Q: The target is an MGMT family protein from Gemmatimonas sp., with this sequence: MTAKRQRATRTIEPRIVVLTESKGNAYPPGRMLIASPDTIAAIVQQIPRGRVLRLGDLRATLAVTHGATYTCPMTTGIFLRMLAEDVDRAGTGDDMPWWRVVRDDGALLDRLPGGTAAQQRRLERDGVVVPTAKRLRVAAVADLSWRPDDARPSASVTNGLPTAP

The starting minibinder is: MSERPSASEKAAFAAYLARFTAYFLEELADFASSPSSEGDSDPSTLGEEFRDYFDLFLAILRAYAEEYRKFLSSR

This is the structural model for those sequences.
């Protein structure tokens, strides 16, 4: 995964599409980012063991870092699925922990490799509880959610530090 | 800075674009097999927004195909 990284993936660059009118609730007017696989992978690689990243937080982070109003949910999901498949086949999941991405309410993602059962097993190996139910979901997802900060300690340090005195 | 892509780089890009297209078509097929009244209640967001997605997806796909053609053409 070195200097000769796949040129085909590098050729897919992030793009801004300007929407002048709404295309539905998920697509308001604004500068819509079409994220690239590399930009998605760079964030997912940072998710700590024992934490999860909500899709909404992934998309918001991508939007902020690229000067966009928001990130396209459809292409983000498709590229995440493609990344997860490539990592799963290569057996390099420790480097890109795709299973740590969940829906905003904590629900598992059924299109990732092996479906929600496989994602549940990987999350439980991380120490993240996913109760058995008809709809697999990370319980108390807000408590476990992580967001990348570029060394911004003011918000996460004051509220996100579960320290026992 | 690379000048011209190798045969394997060309094939990898085409395969990646084909995978992207196939996953979009899965979304379309799921939508086509469901009544539209069910789409708004499903978190997968395939209901009324699908035609707007389709238009945006076609624009994205066309842009990637055009970039691939430029990538194949030597400068």
């Amino acid at each position: 995964m070195t200097a000769k990284r796949q040129r085909a993936t590098r050729t897919i660059e992030p793009r801004i599409v300007v929407l002048t009118e709404s295309k539905g609730n998920a697509y308001p007017p604004g500068r819509m980012l079409i994220a690239s696989p590399d930009t998605i992978a760079a964030i997912v690689q940072q998710i700590p063991r024992g934490r999860v990243l909500r899709l909404g937080d992934l998309r918001a982070t991508l939007a902020v870092t690229h000067g966009a109003t928001y990130t396209c949910p459809m292409t983000t999901g498709i590229f995440l699925r493609m990344l997860a498949e490539d990592v799963d086949r290569a057996g390099t999941g420790d480097d890109m922990p795709w299973w740590r991405v969940v829906r905003d309410d904590g629900a598992l993602l059924d299109r990732l490799p092996g479906g929600t059962a496989a994602q549940q097993r990987r999350l439980e190996r991380d120490g993240v509880v996913v109760p058995t139910a008809k709809r697999l979901r990370v319980a108390a997802v807000a408590d476990l959610s992580w967001r990348p900060d570029d060394a911004r300690p003011s918000a996460s340090v004051t509220n996100g530090l579960p320290t026992a005195p | 800075m690379s000048e011209r892509p190798s045969a394997s780089e060309k094939a990898a890009f085409a395969a990646y674009l084909a995978r992207f297209t196939a996953y979009f078509l899965e979304e379309l097929a799921d939508f086509a097999s469901s009544p539209s009244s069910e789409g708004d209640s499903d978190p997968s967001t395939l209901g009324e927004e699908f035609r707007d997605y389709f238009d945006l997806f076609l624009a994205i796909l066309r842009a990637y195909a055009e970039e691939y053609r430029k990538f194949l053409s030597s400068r």

A: All structures and binding effects discussed here are inferred by computation, not observed.

Q: How does the binder fare with Y16F+D52N+Y64L?

A: It scores above the start and becomes the working design. On the first helix, F16 keeps the tyrosine's contacts with the target's I12, P37, F79 and M82, so this greasy patch seems not to need a hydroxyl. On the second helix, N52 still rests against target K23, while the smaller L64 keeps target F79 but gives up I12. No single replacement can be credited.

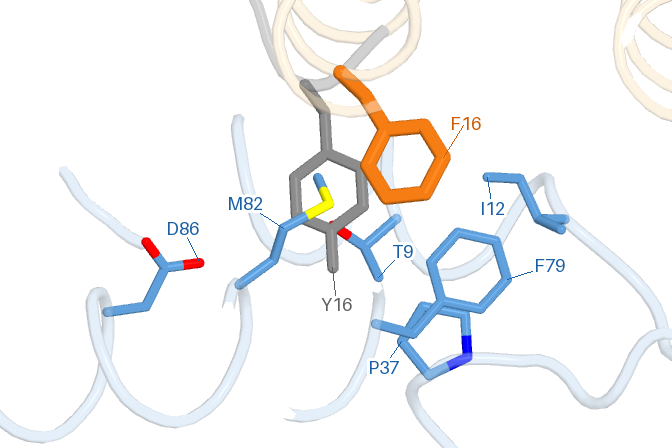
Y16F is shown near target I12, P37, F79 and M82, with the old side chain gray, the new one orange and target residues blue. Each close-up shows one of several predicted models, with close polar atoms joined by dashes; the text counts only contacts that most of the models share.

Q: What about S8G+Y23S+L56Y?

A: This mutant is far less likely to bind, by the model, and has no reliable placement on the target. Binder S8 had no lasting contact, but Y23 lay against target I78, R81, M82 and E85, and L56 against target L19, Y27 and M32. Serine may cover too little, tyrosine may crowd its site, or glycine may loosen the helix.

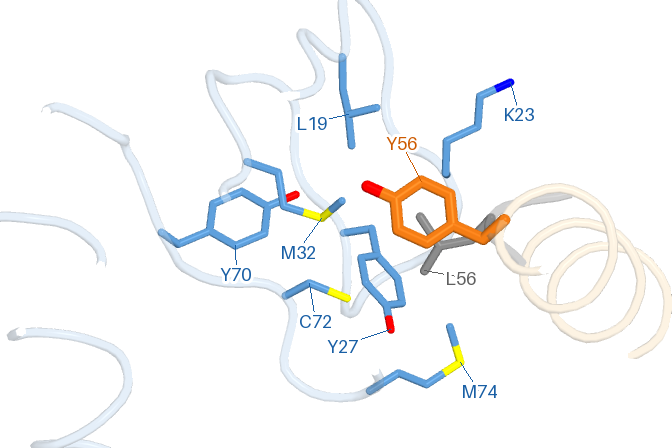
L56Y is shown with target L19, K23, Y27 and M32.

Q: And E26Y+E27Q+E66Q?

A: Together they are expected to reduce affinity. Binder E26 formed salt bridges with target R81 and R111, whereas Y26 only grazes R111. Q27 settles against target I78, and position 66 still just brushes target R15. Binder I60 and L64 also lose hold of target M32 and F79, respectively, so the cause is uncertain.

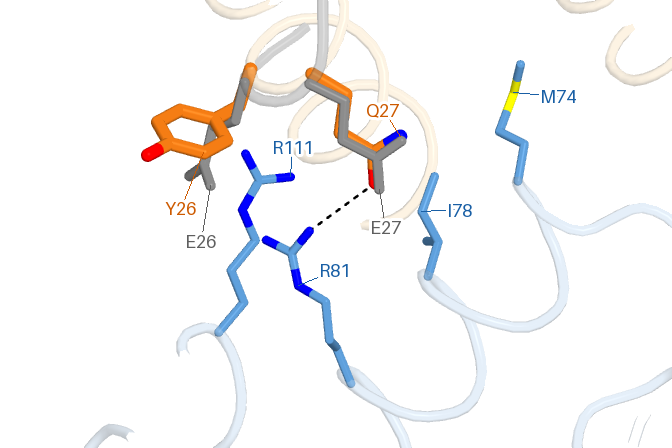
E26Y and E27Q appear with target M74, I78, R81 and R111.

Q: What happens with A12I+F24E+E67R?

A: The mutant underperforms badly in silico, with no dependable bound arrangement. Binder A12 had no regular partner. F24E puts a charge where a ring met the target's nonpolar M74, and E67R turns a salt bridge with target R15 into possible repulsion. Either could plausibly hurt.

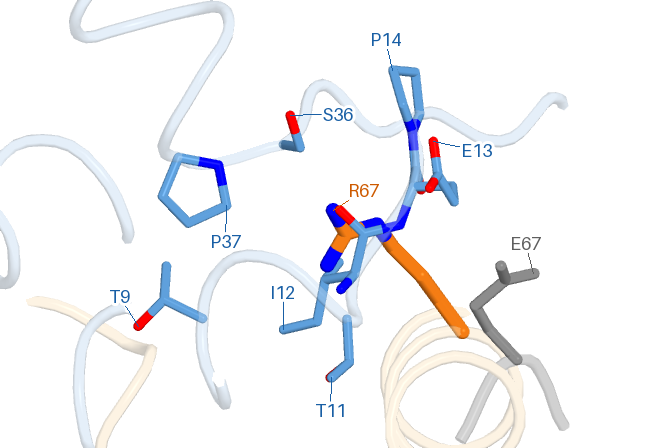
E67R is overlaid on the working design's pose, near target T11, I12 and E13.

Q: How does A12E+E27D+E67Q compare?

A: It scores level with the working design, which stays. Binder E12 skims target A8, and D27 forms salt bridges with target R81 and R111. Q67 trades the salt bridge with target R15 for hydrogen bonds to the backbone of target T11 and E13. That bridge therefore looks replaceable.

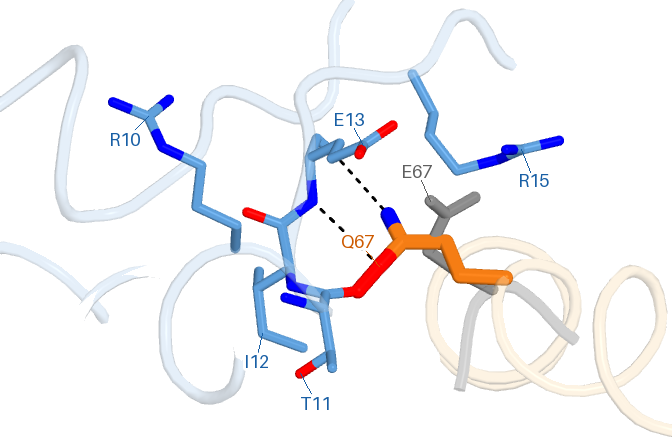
E67Q is shown with target T11, I12, E13 and R15.

Q: What does Y23N+L56I+E67M do?

A: Predicted affinity is essentially unchanged, and the mutant is set aside. Binder N23 loses target M82 and E85 but keeps I78 and hydrogen-bonds to R81. I56 exchanges target M32 for K23, and M67 lies against target I12 and R15 without a salt bridge. A ring at position 23 is apparently not essential.

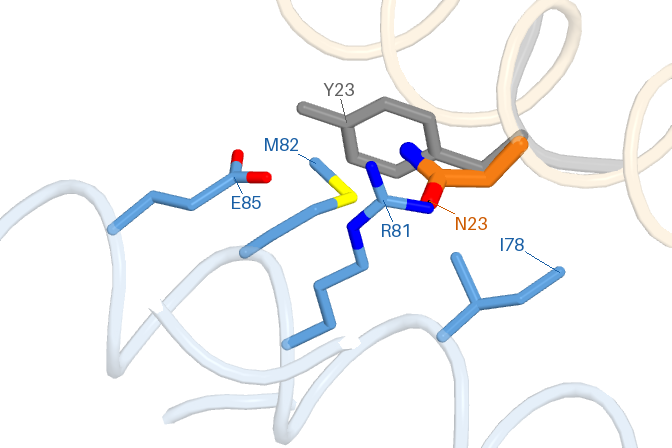
Y23N appears beside target I78, R81, M82 and E85.

Q: And S2E+A59I?

A: This pair outperforms the working design in silico and takes its place. Binder position 2, in a loop, has no persistent contact either way. I59 on the second helix lightly reaches target V17, L19 and K23, which alanine did not. Binder D55 gains target K23, while L56 loses target L19 and I60 loses M32. Extra nonpolar coverage may help, but these contacts do not clearly explain the gain.

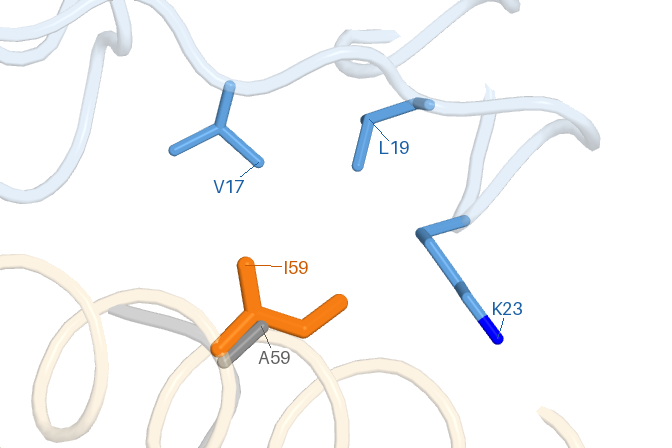
A59I is shown with target V17, L19 and K23.

Q: What comes of F24A+L56M+E67Q?

A: The mutant is more likely to bind, by the model, and is carried forward. Binder L56 touched target K23 and Y27; the longer, flexible M56 adds L19 and M32. A24 largely withdraws from target M74, which binder F20 now meets. Q67 swaps the salt bridge with target R15 for a hydrogen bond to the backbone of E13. Better nonpolar fit is a plausible reason, though no replacement is isolated.

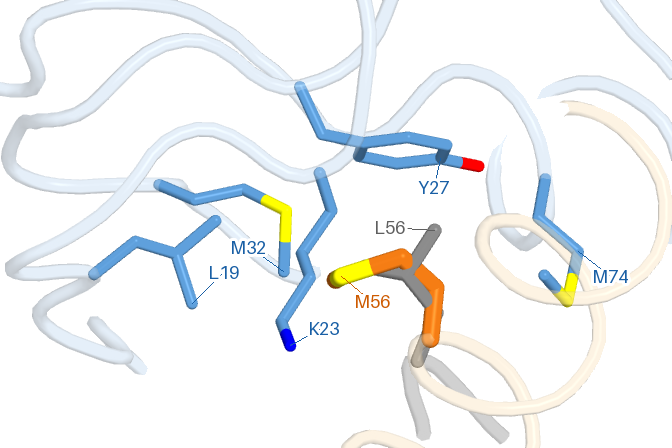
L56M appears among target L19, K23, Y27, M32 and M74.

Q: How about A12E+M56I+S74R?

A: No real change in affinity is expected, so the working design stands. Binder I56 keeps target K23 and Y27 and reaches M74, but drops L19 and M32. Binder E12 only brushes target R7 and A8, and loop position 74 of the binder still has no steady partner.

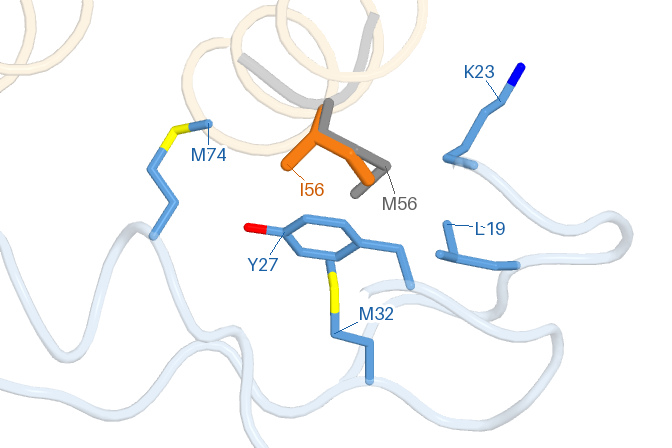
M56I is shown with target L19, K23, Y27, M32 and M74.

Q: And R4P+M56I?

A: It scores about even with the working design and is not kept. Binder position 4 lies in a loop and makes no lasting contact as either residue. I56 again trades target L19 and M32 for M74, suggesting that a branched nonpolar side chain can serve here too.

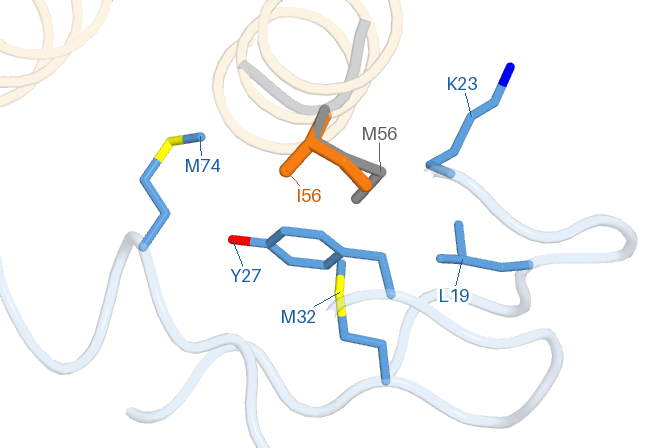
Target L19, K23, Y27, M32 and M74 are drawn around M56I.

Q: What is the result of F13L+M56N+Q67F?

A: The mutant scores below the working design. Binder L13 keeps target I12 but loses T11. Polar N56 hydrogen-bonds to the backbone of target K23 and retains Y27, but leaves L19 and M32 without picking up M74. F67 replaces the hydrogen bond to target E13 with packing against T11, I12 and R15. Binder D55 and E66 also lose their salt bridges. Thinner nonpolar contact at 56 may be part of the cost.

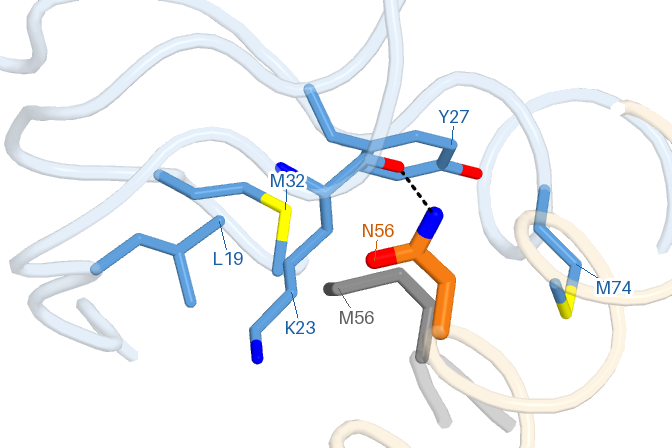
M56N appears with target L19, K23, Y27, M32 and M74.

Q: What about E3G+M56I?

A: In silico it performs on a par with the working design, which is retained. Binder loop position 3 has no regular partner before or after. I56 once more sits against target K23, Y27 and M74. With this swap neutral in several combinations, methionine itself seems unnecessary.

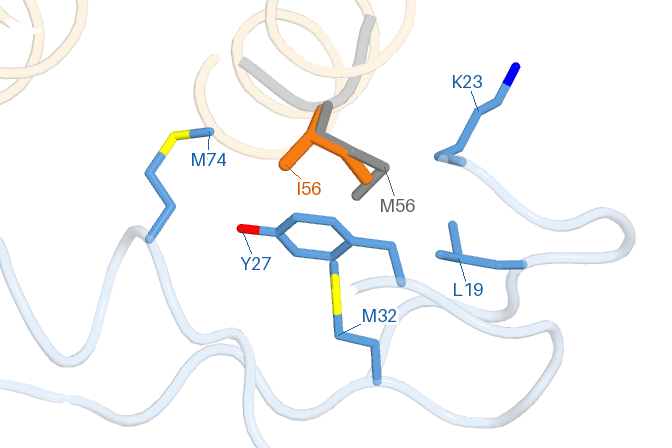
M56I is drawn beside target L19, K23, Y27, M32 and M74.

Q: How does R19K+Y53M fare?

A: It is about as likely to bind, by the model, and is not adopted. Binder K19 keeps the packing on target M82 and the salt bridge with E85, but loses arginine's bridge to D86 and its hydrogen bond to the M82 backbone. M53 only skims target M74, where tyrosine packed. The contacts do not reveal why these losses cost so little.

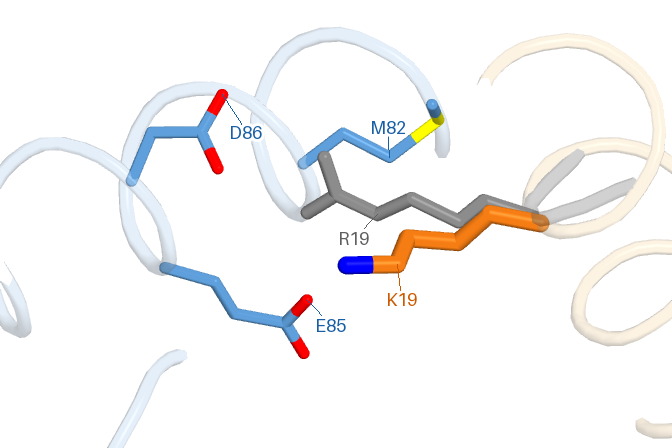
R19K is shown with target M82, E85 and D86.

Q: And E3S+I60V+A63V?

A: Expected affinity holds steady, and the working design stays. Binder position 3 still has no stable contact. The shorter V60 keeps target I34, M74 and T75 but loses C72. V63 packs against target R15 and I34, where alanine made a backbone hydrogen bond to R15. Added bulk at 63 may offset the loss at 60.

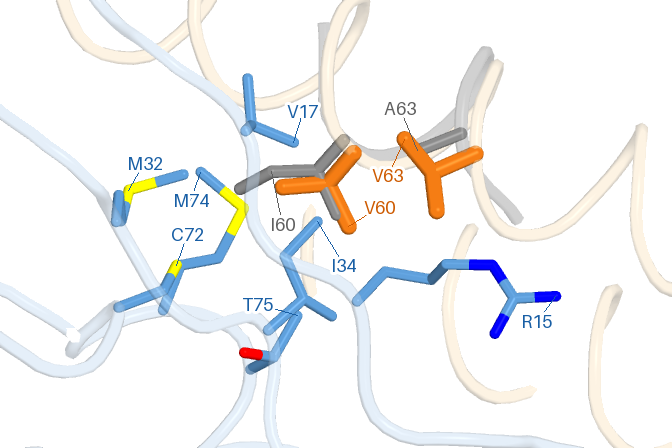
I60V and A63V appear with target R15, I34, C72, M74 and T75.

Q: What does F16P+I60P do?

A: It is expected to reduce affinity sharply. Binder F16 touched target T9, I12, P37, F79 and M82, and proline keeps only I12. Binder I60 touched target I34, C72, M74 and T75, and proline keeps only T75. Proline also lacks the backbone NH a helix needs, so both helices may be distorted as well as stripped of packing.

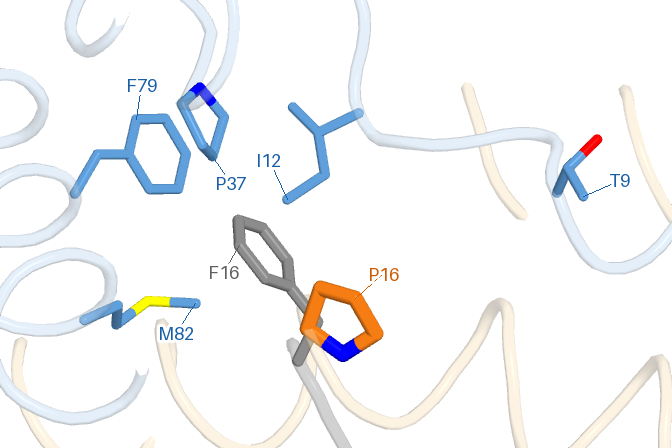
F16P is shown with target T9, I12, P37, F79 and M82.

Q: And E26K+E27F?

A: The mutant scores much the same as the working design and is not kept. Binder K26 loses the salt bridges with target R81 and R111, and F27 loses target I78. Those bridges therefore seem dispensable, and their loss alone is a poor explanation for the earlier drop with E26Y+E27Q+E66Q.

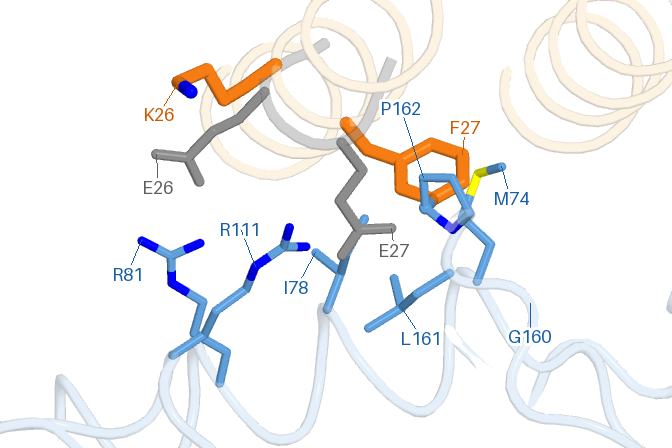
E26K and E27F appear with target M74, I78, R81 and R111.

Q: Which design is best overall?

A: The one carrying S2E+Y16F+F24A+D52N+L56M+A59I+Y64L+E67Q, which scores far above the start and has a confidently predicted interface. Its sequence is: MEERPSASEKAAFAAFLARFTAYALEELADFASSPSSEGDSDPSTLGEEFRNYFDMFLIILRALAEQYRKFLSSR

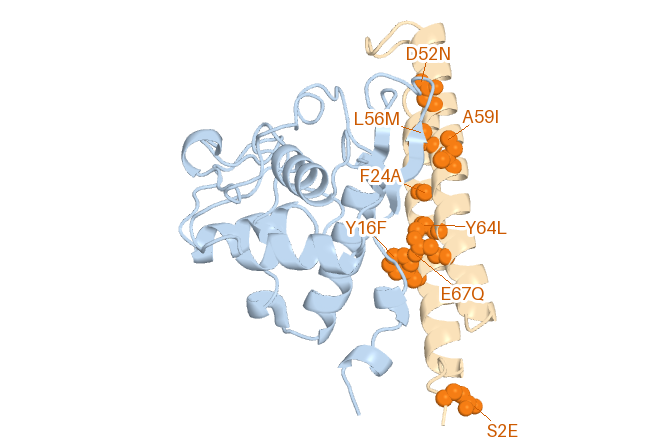
The final complex shows the target in pale blue, the binder in pale orange and side chains that differ from the start as orange spheres.

Q: What does this target want from a binder?

A: The predictions favor two intact helices presenting a nonpolar face. On the first, aromatic F13, F16 and F20 cover the target's I12, P37, M74, I78, F79 and M82. On the second, they favor methionine or isoleucine at 56 against target Y27, isoleucine at 59, isoleucine or valine at 60 against target I34 and T75, and leucine at 64 against target F79.

The polar rim appears more forgiving. Binder position 19 takes arginine or lysine opposite target E85, position 23 takes tyrosine or asparagine beside target R81, and glutamine at 67 bonds to the target backbone. Position 24 can be small, and 26 need not be acidic.

The predictions argue most clearly against proline within the helices. With less certainty, since the replacements came in groups, they disfavor serine at 23, glutamate at 24, tyrosine or asparagine at 56, and arginine at 67 near target R15.